Side-chain swaps in a minibinder for a DUF1857-domain-containing protein

The target was a DUF1857-domain-containing protein from Clavicipitaceae.

Target sequence: MPTINVAATVPINPPNTTPLTHGQVWAGLRRKIRTPRDFVPVIKNCDIISDENGLVSRRVVFEGGKTVMETCREYAPNRIHFTVDDGSEVQNVISLGQDGNLYLTYSFSWKLEGVVDGGETFQEEEAKNQNMAIAAVTKSIEAIREMVADGRIQ

Starting minibinder sequence: MTAEEIFELMEEVAEDDSLDDEDKAIEAIARVLREDPDVSAETFAKAARALSKTGKGFFGVLFAFSMGLSDEEAAEILLEYVRKEEAEQ

Predicted structure:
């Protein structure tokens, strides 16, 4: 079963934006674990099965009924590791660059059934997932900015 | 609608420079649903994949919310989301 590995990094505070602090971004990522619909509108519901000692088990139901089970391990203050029930993995990382700026990185390992390693279909899936990875990080930062602006995140 | 008809409609929306990519995706889905409320996820996904091969960039935006899912699964979620939005008006 082939695995697609992609990662995307976006500066948290590009020019001409109100600066987000490390703590605000971290609070946003923790909110994404527990209230993911605020970040991904097609999520119909999220049930928190357990939330203790930095480990969150959740059930995410998408519009149309697709259900995904995930375990989210928090490595406060800067990293979250998601394990999906199909064996796929995601990491969210807040990092400090050599330039002194904050960056948000998402990395993904997706398990794909029915895809031939190294074929044209695999390359198309890889490109698709790379574009989606960039969009996912970008949309998360935008959502966090909105939540800070309207007081949902202090 | 056939996948070809959907592709042509989506291509038309993709070329509308007044919309950002997310708005293009939602508008394309809404137009398809207004023409064919019962369109299958399989048929829609085939058209979206075909558009992606043309370099329009539209495909990535269409499935940005459903990373890690098959094209058909992502299409089903997006179609249902827009159907629900349309029904609530």
């Amino acid at each position: 079963m082939p695995t697609i590995n992609v990662a995307a990094t976006v500066p948290i505070n590009p020019p001409n934006t109100t600066p987000l602090t490390h703590g605000q971004v971290w609070a946003g990522l923790r909110r994404k674990i527990r209230t993911p619909r605020d970040f991904v509108p097609v999520i119909k519901n999220c049930d928190i099965i357990s939330d203790e000692n930095g480990l969150v088990s959740r059930r995410v139901v998408f519009e149309g009924g697709k259900t995904v089970m995930e375990t989210c391990r928090e490595y406060a203050p800067n990293r979250i590791h998601f394990t999906v029930d199909d064996g796929s993995e995601v990491q969210n990382v807040i990092s400090l660059g050599q330039d002194g700026n904050l960056y948000l990185t998402y990395s993904f390992s997706w398990k794909l059934e029915g895809v031939v390693d190294g074929g044209e279909t695999f390359q198309e899936e890889e490109a698709k997932n790379q574009n989606m990875a960039i969009a996912a990080v970008t949309k998360s930062i935008e959502a966090i900015r909105e939540m800070v602006a309207d007081g949902r995140i202090q | 609608m056939t996948a070809e008809e959907i592709f042509e409609l989506m291509e038309e929306v993709a070329e509308d420079d007044s919309l950002d990519d997310e708005d293009k995706a939602i508008e394309a889905i809404a137009r398809v649903l207004r023409e064919d409320p019962d369109v299958s996820a399989e048929t829609f996904a085939k058209a979206a994949r075909a558009l992606s091969k043309t370099g329009k960039g539209f495909f990535g935006v269409l499935f940005a919310f459903s990373m890690g899912l098959s094209d058909e699964e992502a299409a089903e979620i997006l179609l249902e989301y827009v159907r629900k939005e349309e029904a609530e008006q």

All structures and binding changes described here are a model's predictions, not experimental observations.

The first candidate swapped binder Glu80 to Ala, in helix 5, and was a better predicted binder. The glutamate had rested against Glu63 and Gly64 in a target loop, while the alanine touched only Glu63. Neighbouring carboxylates repel, so the gain may have come from removing a negative charge beside the target's own. Ala80 was carried into the baseline.

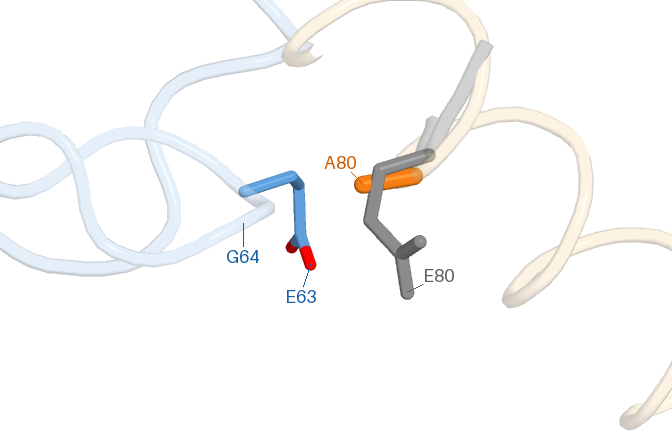
Binder Glu80 to Ala beside target Glu63 and Gly64, with the old side chain gray, the new one orange and target residues blue. These views use one predicted model apiece and draw its polar contacts as dashes; the text counts only contacts that most of the models share.

Swapping Gly60 to Pro, in binder helix 4, was predicted to be advantageous. The glycine had only grazed target Ala135, whereas the proline ring settled against Asn131 on the same target helix. Binder Arg49 also came to lie against target Lys128. Proline adds nonpolar surface and restricts the backbone, and either effect could have helped. Pro60 joined Ala80 in the baseline.

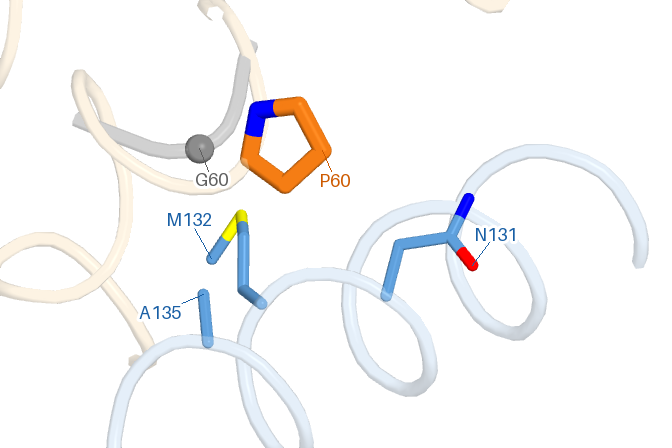
Binder Gly60 to Pro, with target Asn131, Met132 and Ala135.

Changing Glu22 to Gln, in binder helix 2, brought a large predicted loss. The glutamate had formed a salt bridge with target Lys139, and the glutamine lay against target Pro41 instead. The contacts of binder Arg49 with target Lys128 and binder Met67 with target Ala133 also disappeared. Glutamine keeps roughly the shape of glutamate without its charge, which suggests that the charge mattered in this pose. Glu22 stayed.

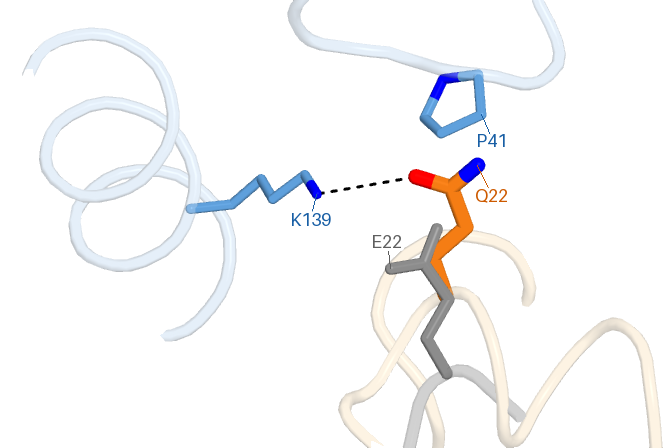
Binder Glu22 to Gln, with target Pro41 and Lys139.

The candidate with Gly68 to Leu, in the loop between binder helices 4 and 5, was a far poorer predicted binder. The glycine had made light contact with target Trp110 and Asn129. With leucine, the binder could not be placed reliably on the target, so there were no new contacts to interpret. The loop may have needed glycine's unusual backbone freedom, or lacked room for a side chain. The swap was dropped.

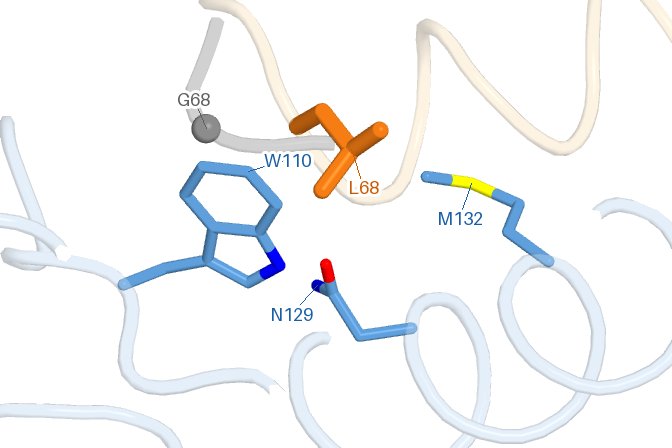
Binder Gly68 to Leu, with the variant laid onto the earlier pose near target Trp110, Asn129 and Met132.

Val61 to Ser, in binder helix 4, gave a predicted gain. The valine had leaned on target Lys139, but the binder now shifted and the serine sat against target Met132. Binder Phe58 and Leu62 also reached Met132, and Leu62 met target Ala135. In exchange, binder Lys53 lost a salt bridge to target Glu124, Pro60 left target Asn131, and Phe63 left Met132.

The benefit probably lay in this new seating, with the smaller residue letting its hydrophobic neighbours gather around the methionine. The baseline now carried Pro60, Ser61 and Ala80, and later swaps were judged against its shifted pose.

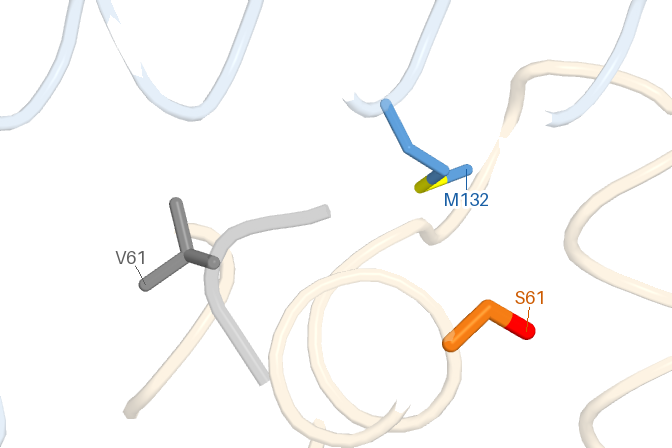
Binder Val61 to Ser at target Met132, with the old binder laid onto the new pose.

Swapping binder Gly68 to Phe was predicted to be severely damaging. In the baseline, this loop glycine only brushed target Trp110. The phenylalanine nestled among target Tyr106, Phe108, Trp110 and Ala136, but with the binder in a different pose. An aromatic ring suits such surroundings, yet a good local fit need not make a better complex. Since leucine had also fared badly, the position seemed to need glycine's small size or flexibility, and Gly68 remained.

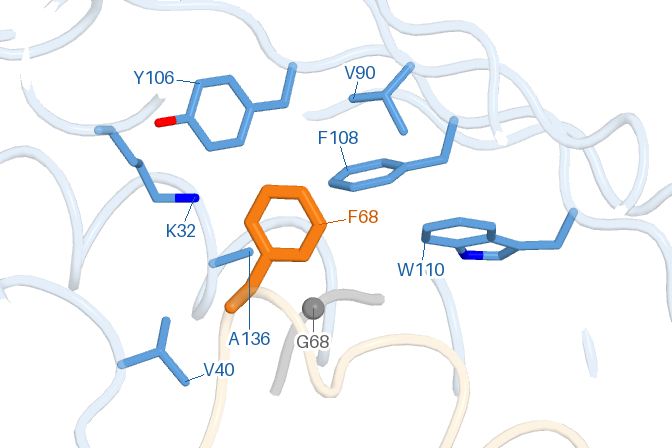
Binder Gly68 to Phe, with the old binder laid onto the new pose and target Lys32, Val40, Val90, Tyr106, Phe108, Trp110 and Ala136 drawn.

A large predicted loss followed the swap of Phe65 to Asp in binder helix 4. In the starting design this ring had lain on target Val40 and Val42. In the baseline it occupied a pocket formed by target Val6, Phe108, Trp110, Asn129, Met132 and Ala133, while its backbone hydrogen-bonded to Trp110. The aspartate variant had no dependable pose. A short, charged side chain would leave this mostly nonpolar pocket underfilled and be costly to strip of water, which likely explains the result. Phe65 was kept.

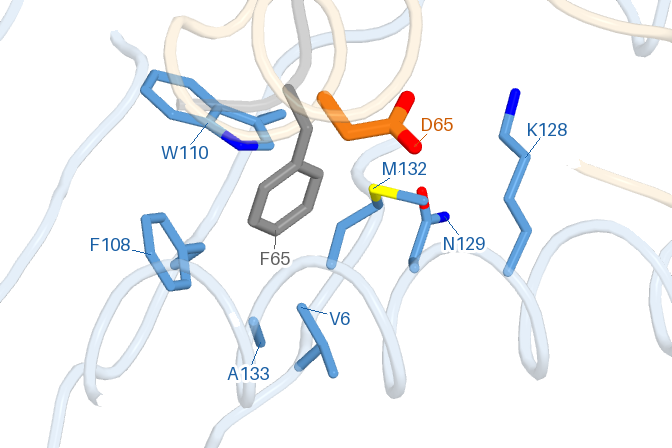
Binder Phe65 to Asp, with the variant laid onto the earlier pose among target Val6, Phe108, Trp110, Lys128, Asn129, Met132 and Ala133.

With Glu76 to Arg, in helix 5, the design became a poorer predicted binder. Neither residue held a consistent contact with the target, so local contacts did not explain the outcome. The pose nevertheless moved. Binder Phe58 and Leu62 left target Met132 as binder Phe63 returned to it, and binder Lys53 lost the baseline's salt bridge to target Glu120. Binder Ile77 gained target Val42, but binder Asp71 came near the like charge of target Glu125. The charge reversal may have acted indirectly, and it was not adopted.

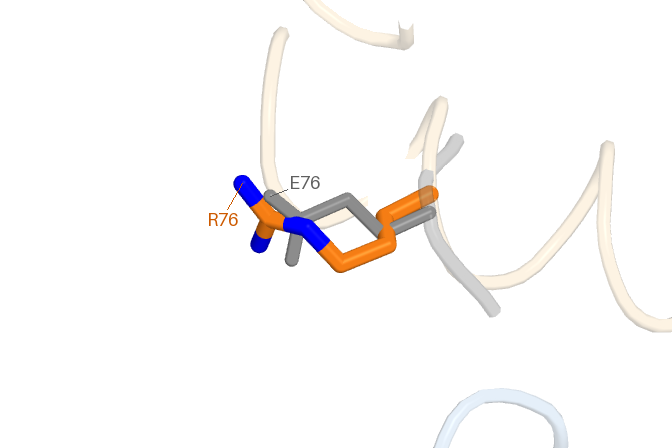
Binder Glu76 to Arg, with no target residue close enough to be drawn.

Replacing Met67 with Pro, in binder helix 4, was predicted to be damaging. The methionine had rested on target Phe62, while the proline met target Trp110 in a shifted pose. Binder Ile77 and Tyr81 picked up target Val42 and Pro41, respectively. However, binder Phe58 left target Met132, binder Leu62 left target Ala135 and Ala136, and binder Asp71 approached target Glu125. Proline lacks both methionine's reach and a backbone amide hydrogen, so it may have disturbed the end of the helix as well as the packing. The baseline kept Met67.

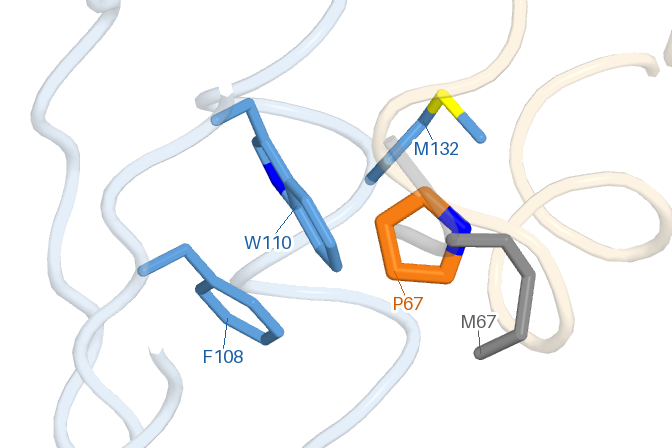
Binder Met67 to Pro, with the old binder laid onto the new pose near target Phe108, Trp110 and Met132.

Binder Ala80 to Leu, in helix 5, produced a far poorer predicted binder. The alanine had fitted against target Glu63, whereas the leucine variant could not be positioned with any certainty. Size alone seemed an incomplete explanation, because the starting design had accommodated glutamate here. A branched, nonpolar side chain may be harder to fit beside this polar loop than a flexible one. Alanine, which brings neither charge nor bulk, was retained.

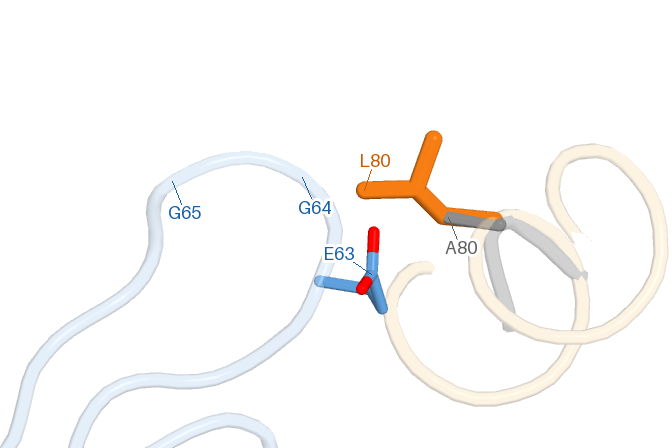
Binder Ala80 to Leu, with the variant laid onto the earlier pose beside target Glu63, Gly64 and Gly65.

Shortening Glu73 to Asp, in binder helix 5, led to a predicted loss. Both acids formed a salt bridge with target Lys66, and the aspartate also pressed against that lysine, but the pose shifted. Binder Glu22 regained its bridge to target Lys139, while binder Ala64 and Phe65 met target Ala136 and Val42, respectively. Meanwhile, binder Phe58 and Leu62 came off target Met132, and binder Lys53 parted from target Glu120. Holding the bridge with a shorter side chain may have drawn the binder out of position. Glu73 stayed.

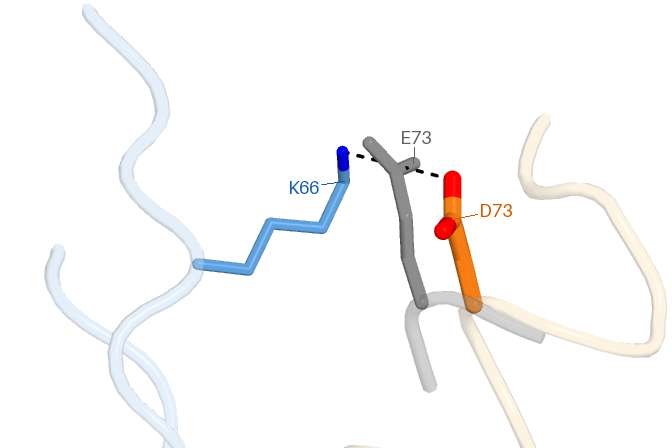
Binder Glu73 to Asp, with target Lys66.

The swap of Asp71 to Tyr, in binder helix 5, was predicted to be highly damaging. The aspartate had paired with the positive charge of target Lys128, and the tyrosine merely skimmed Lys128 and Met132. Binder Leu62 gained a contact with target Lys139, but binder Phe58 lost target Met132 and binder Leu78 lost target Val42. The bulky, neutral ring apparently gave up a salt bridge without finding a useful surface in return, so Asp71 remained.

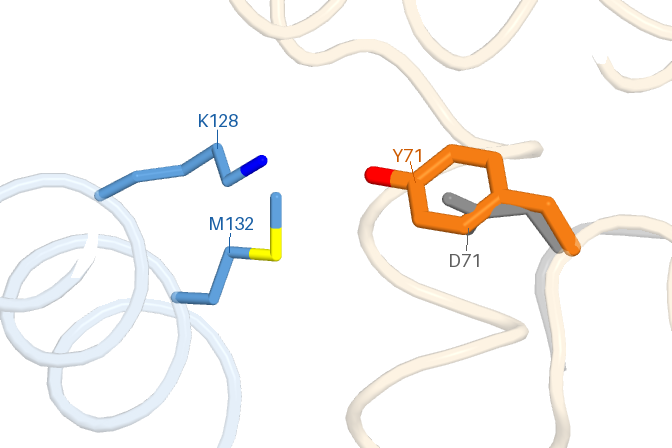
Binder Asp71 to Tyr, with target Lys128 and Met132.

Leu78 to Thr, in binder helix 5, made for a poorer predicted binder. The leucine had covered target Val42, while the shorter, more polar threonine kept no lasting hold on the target. As the pose shifted, binder Glu22 paired with target Lys139 and binder Ala64 met target Ala136, but binder Asp71 neared target Glu125. Binder Phe58 and Leu62 again left target Met132, and binder Lys53 left target Glu120. Leucine's nonpolar reach probably helped steady the baseline pose, and it was kept.

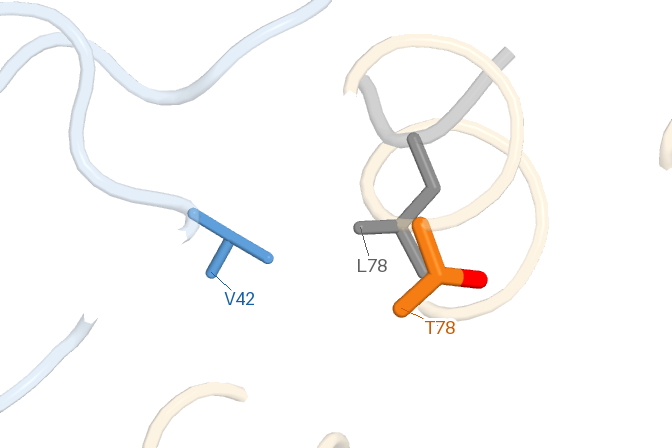
Binder Leu78 to Thr, with target Val42.

Exchanging Leu69 for Tyr, in the binder loop before helix 5, was a predicted loss. The leucine had touched target Phe62, and the tyrosine extended that contact to target Lys66 and Val68. The binder moved, restoring earlier contacts of its Glu22, Lys53 and Pro60 with target Lys139, Glu124 and Asn131, respectively. It gave up the bridge from Lys53 to target Glu120 and the hold of Phe58 and Leu62 on target Met132. The wider local contact seemingly did not repay that displacement, and the baseline was unchanged.

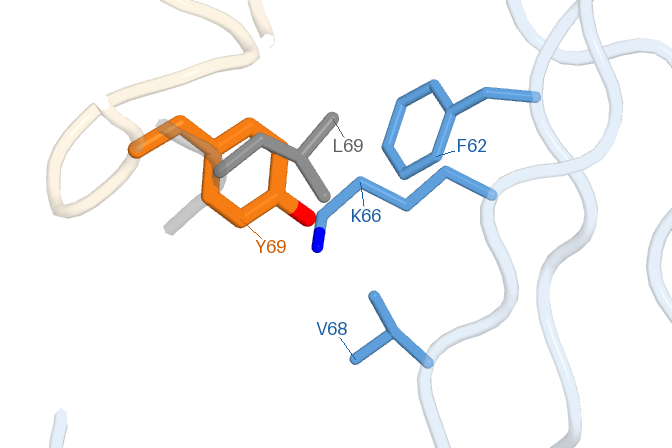
Binder Leu69 to Tyr, with target Phe62, Lys66 and Val68.

Arg49 to Thr, in binder helix 3, was predicted to be tolerated, with essentially no change. The arginine had only glancing contact with target Asp117, Glu120 and Lys128, and the threonine just reached Lys128. Binder Lys53 lost its bridge to target Glu120 without evident cost. That bridge had also vanished in several poorer candidates, so this result suggested that its loss was not their main problem. The swap offered no advantage and was not carried forward.

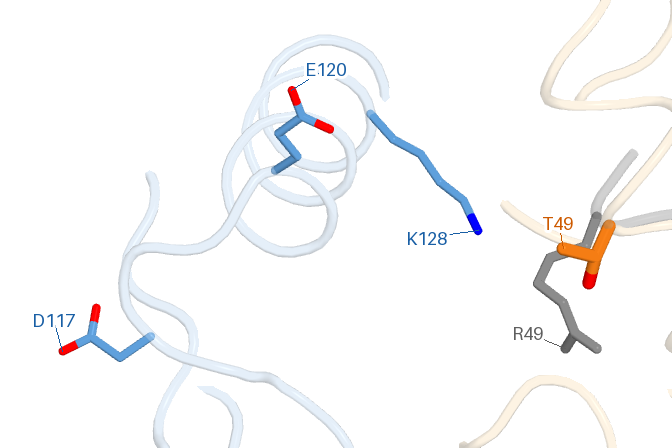
Binder Arg49 to Thr, with target Asp117, Glu120 and Lys128.

The best design overall combined Gly60 to Pro, Val61 to Ser and Glu80 to Ala. It was a far better predicted binder than the start, and its interface was modelled with confidence.

Final minibinder sequence: MTAEEIFELMEEVAEDDSLDDEDKAIEAIARVLREDPDVSAETFAKAARALSKTGKGFFPSLFAFSMGLSDEEAAEILLAYVRKEEAEQ

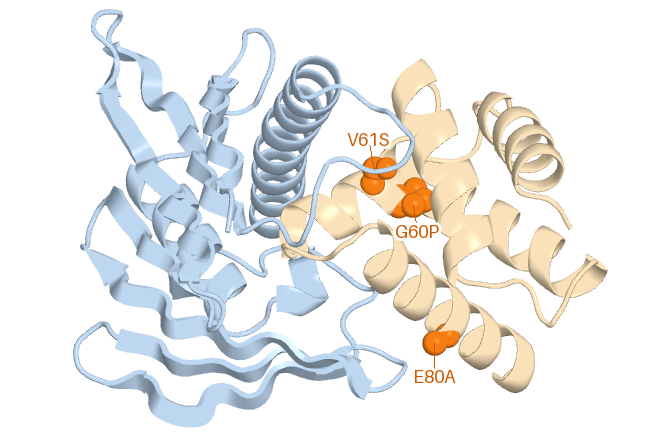
The whole final complex, with the target pale blue, the binder pale orange and the side chains that differ from the start as orange spheres.

For this target, the predictions favor a hydrophobic centre built on binder helix 4. An aromatic ring at binder position 65 fills the pocket beside target Phe108 and Trp110, while binder Phe58, a small Ser61 and Leu62 surround target Met132. Most poorer candidates with an interpretable pose lost part of that packing around the methionine. A second patch, around target Val42 and Phe62, favors nonpolar side chains such as binder Met67, Leu69 and Leu78, supported by the untested Phe59, Phe63, Ile77 and Tyr81.

Around this centre, the predictions favor binder Asp71 opposite target Lys128 and the full length of binder Glu73 opposite target Lys66. Binder Lys84 pairs with target Glu63, though it was never varied. Binder Glu22 is worth keeping, with the caution that it was tested only in the earlier pose and ended up against target Pro41 without its salt bridge. Elsewhere on the binder, proline is favored at position 60, glycine at 68 and alanine at 80, while 49 appears permissive. The changes to avoid are a charge in the aromatic pocket, bulk at 68, 71 or 80, proline at 67, arginine at 76, and extra local contact that pulls the binder off target Met132.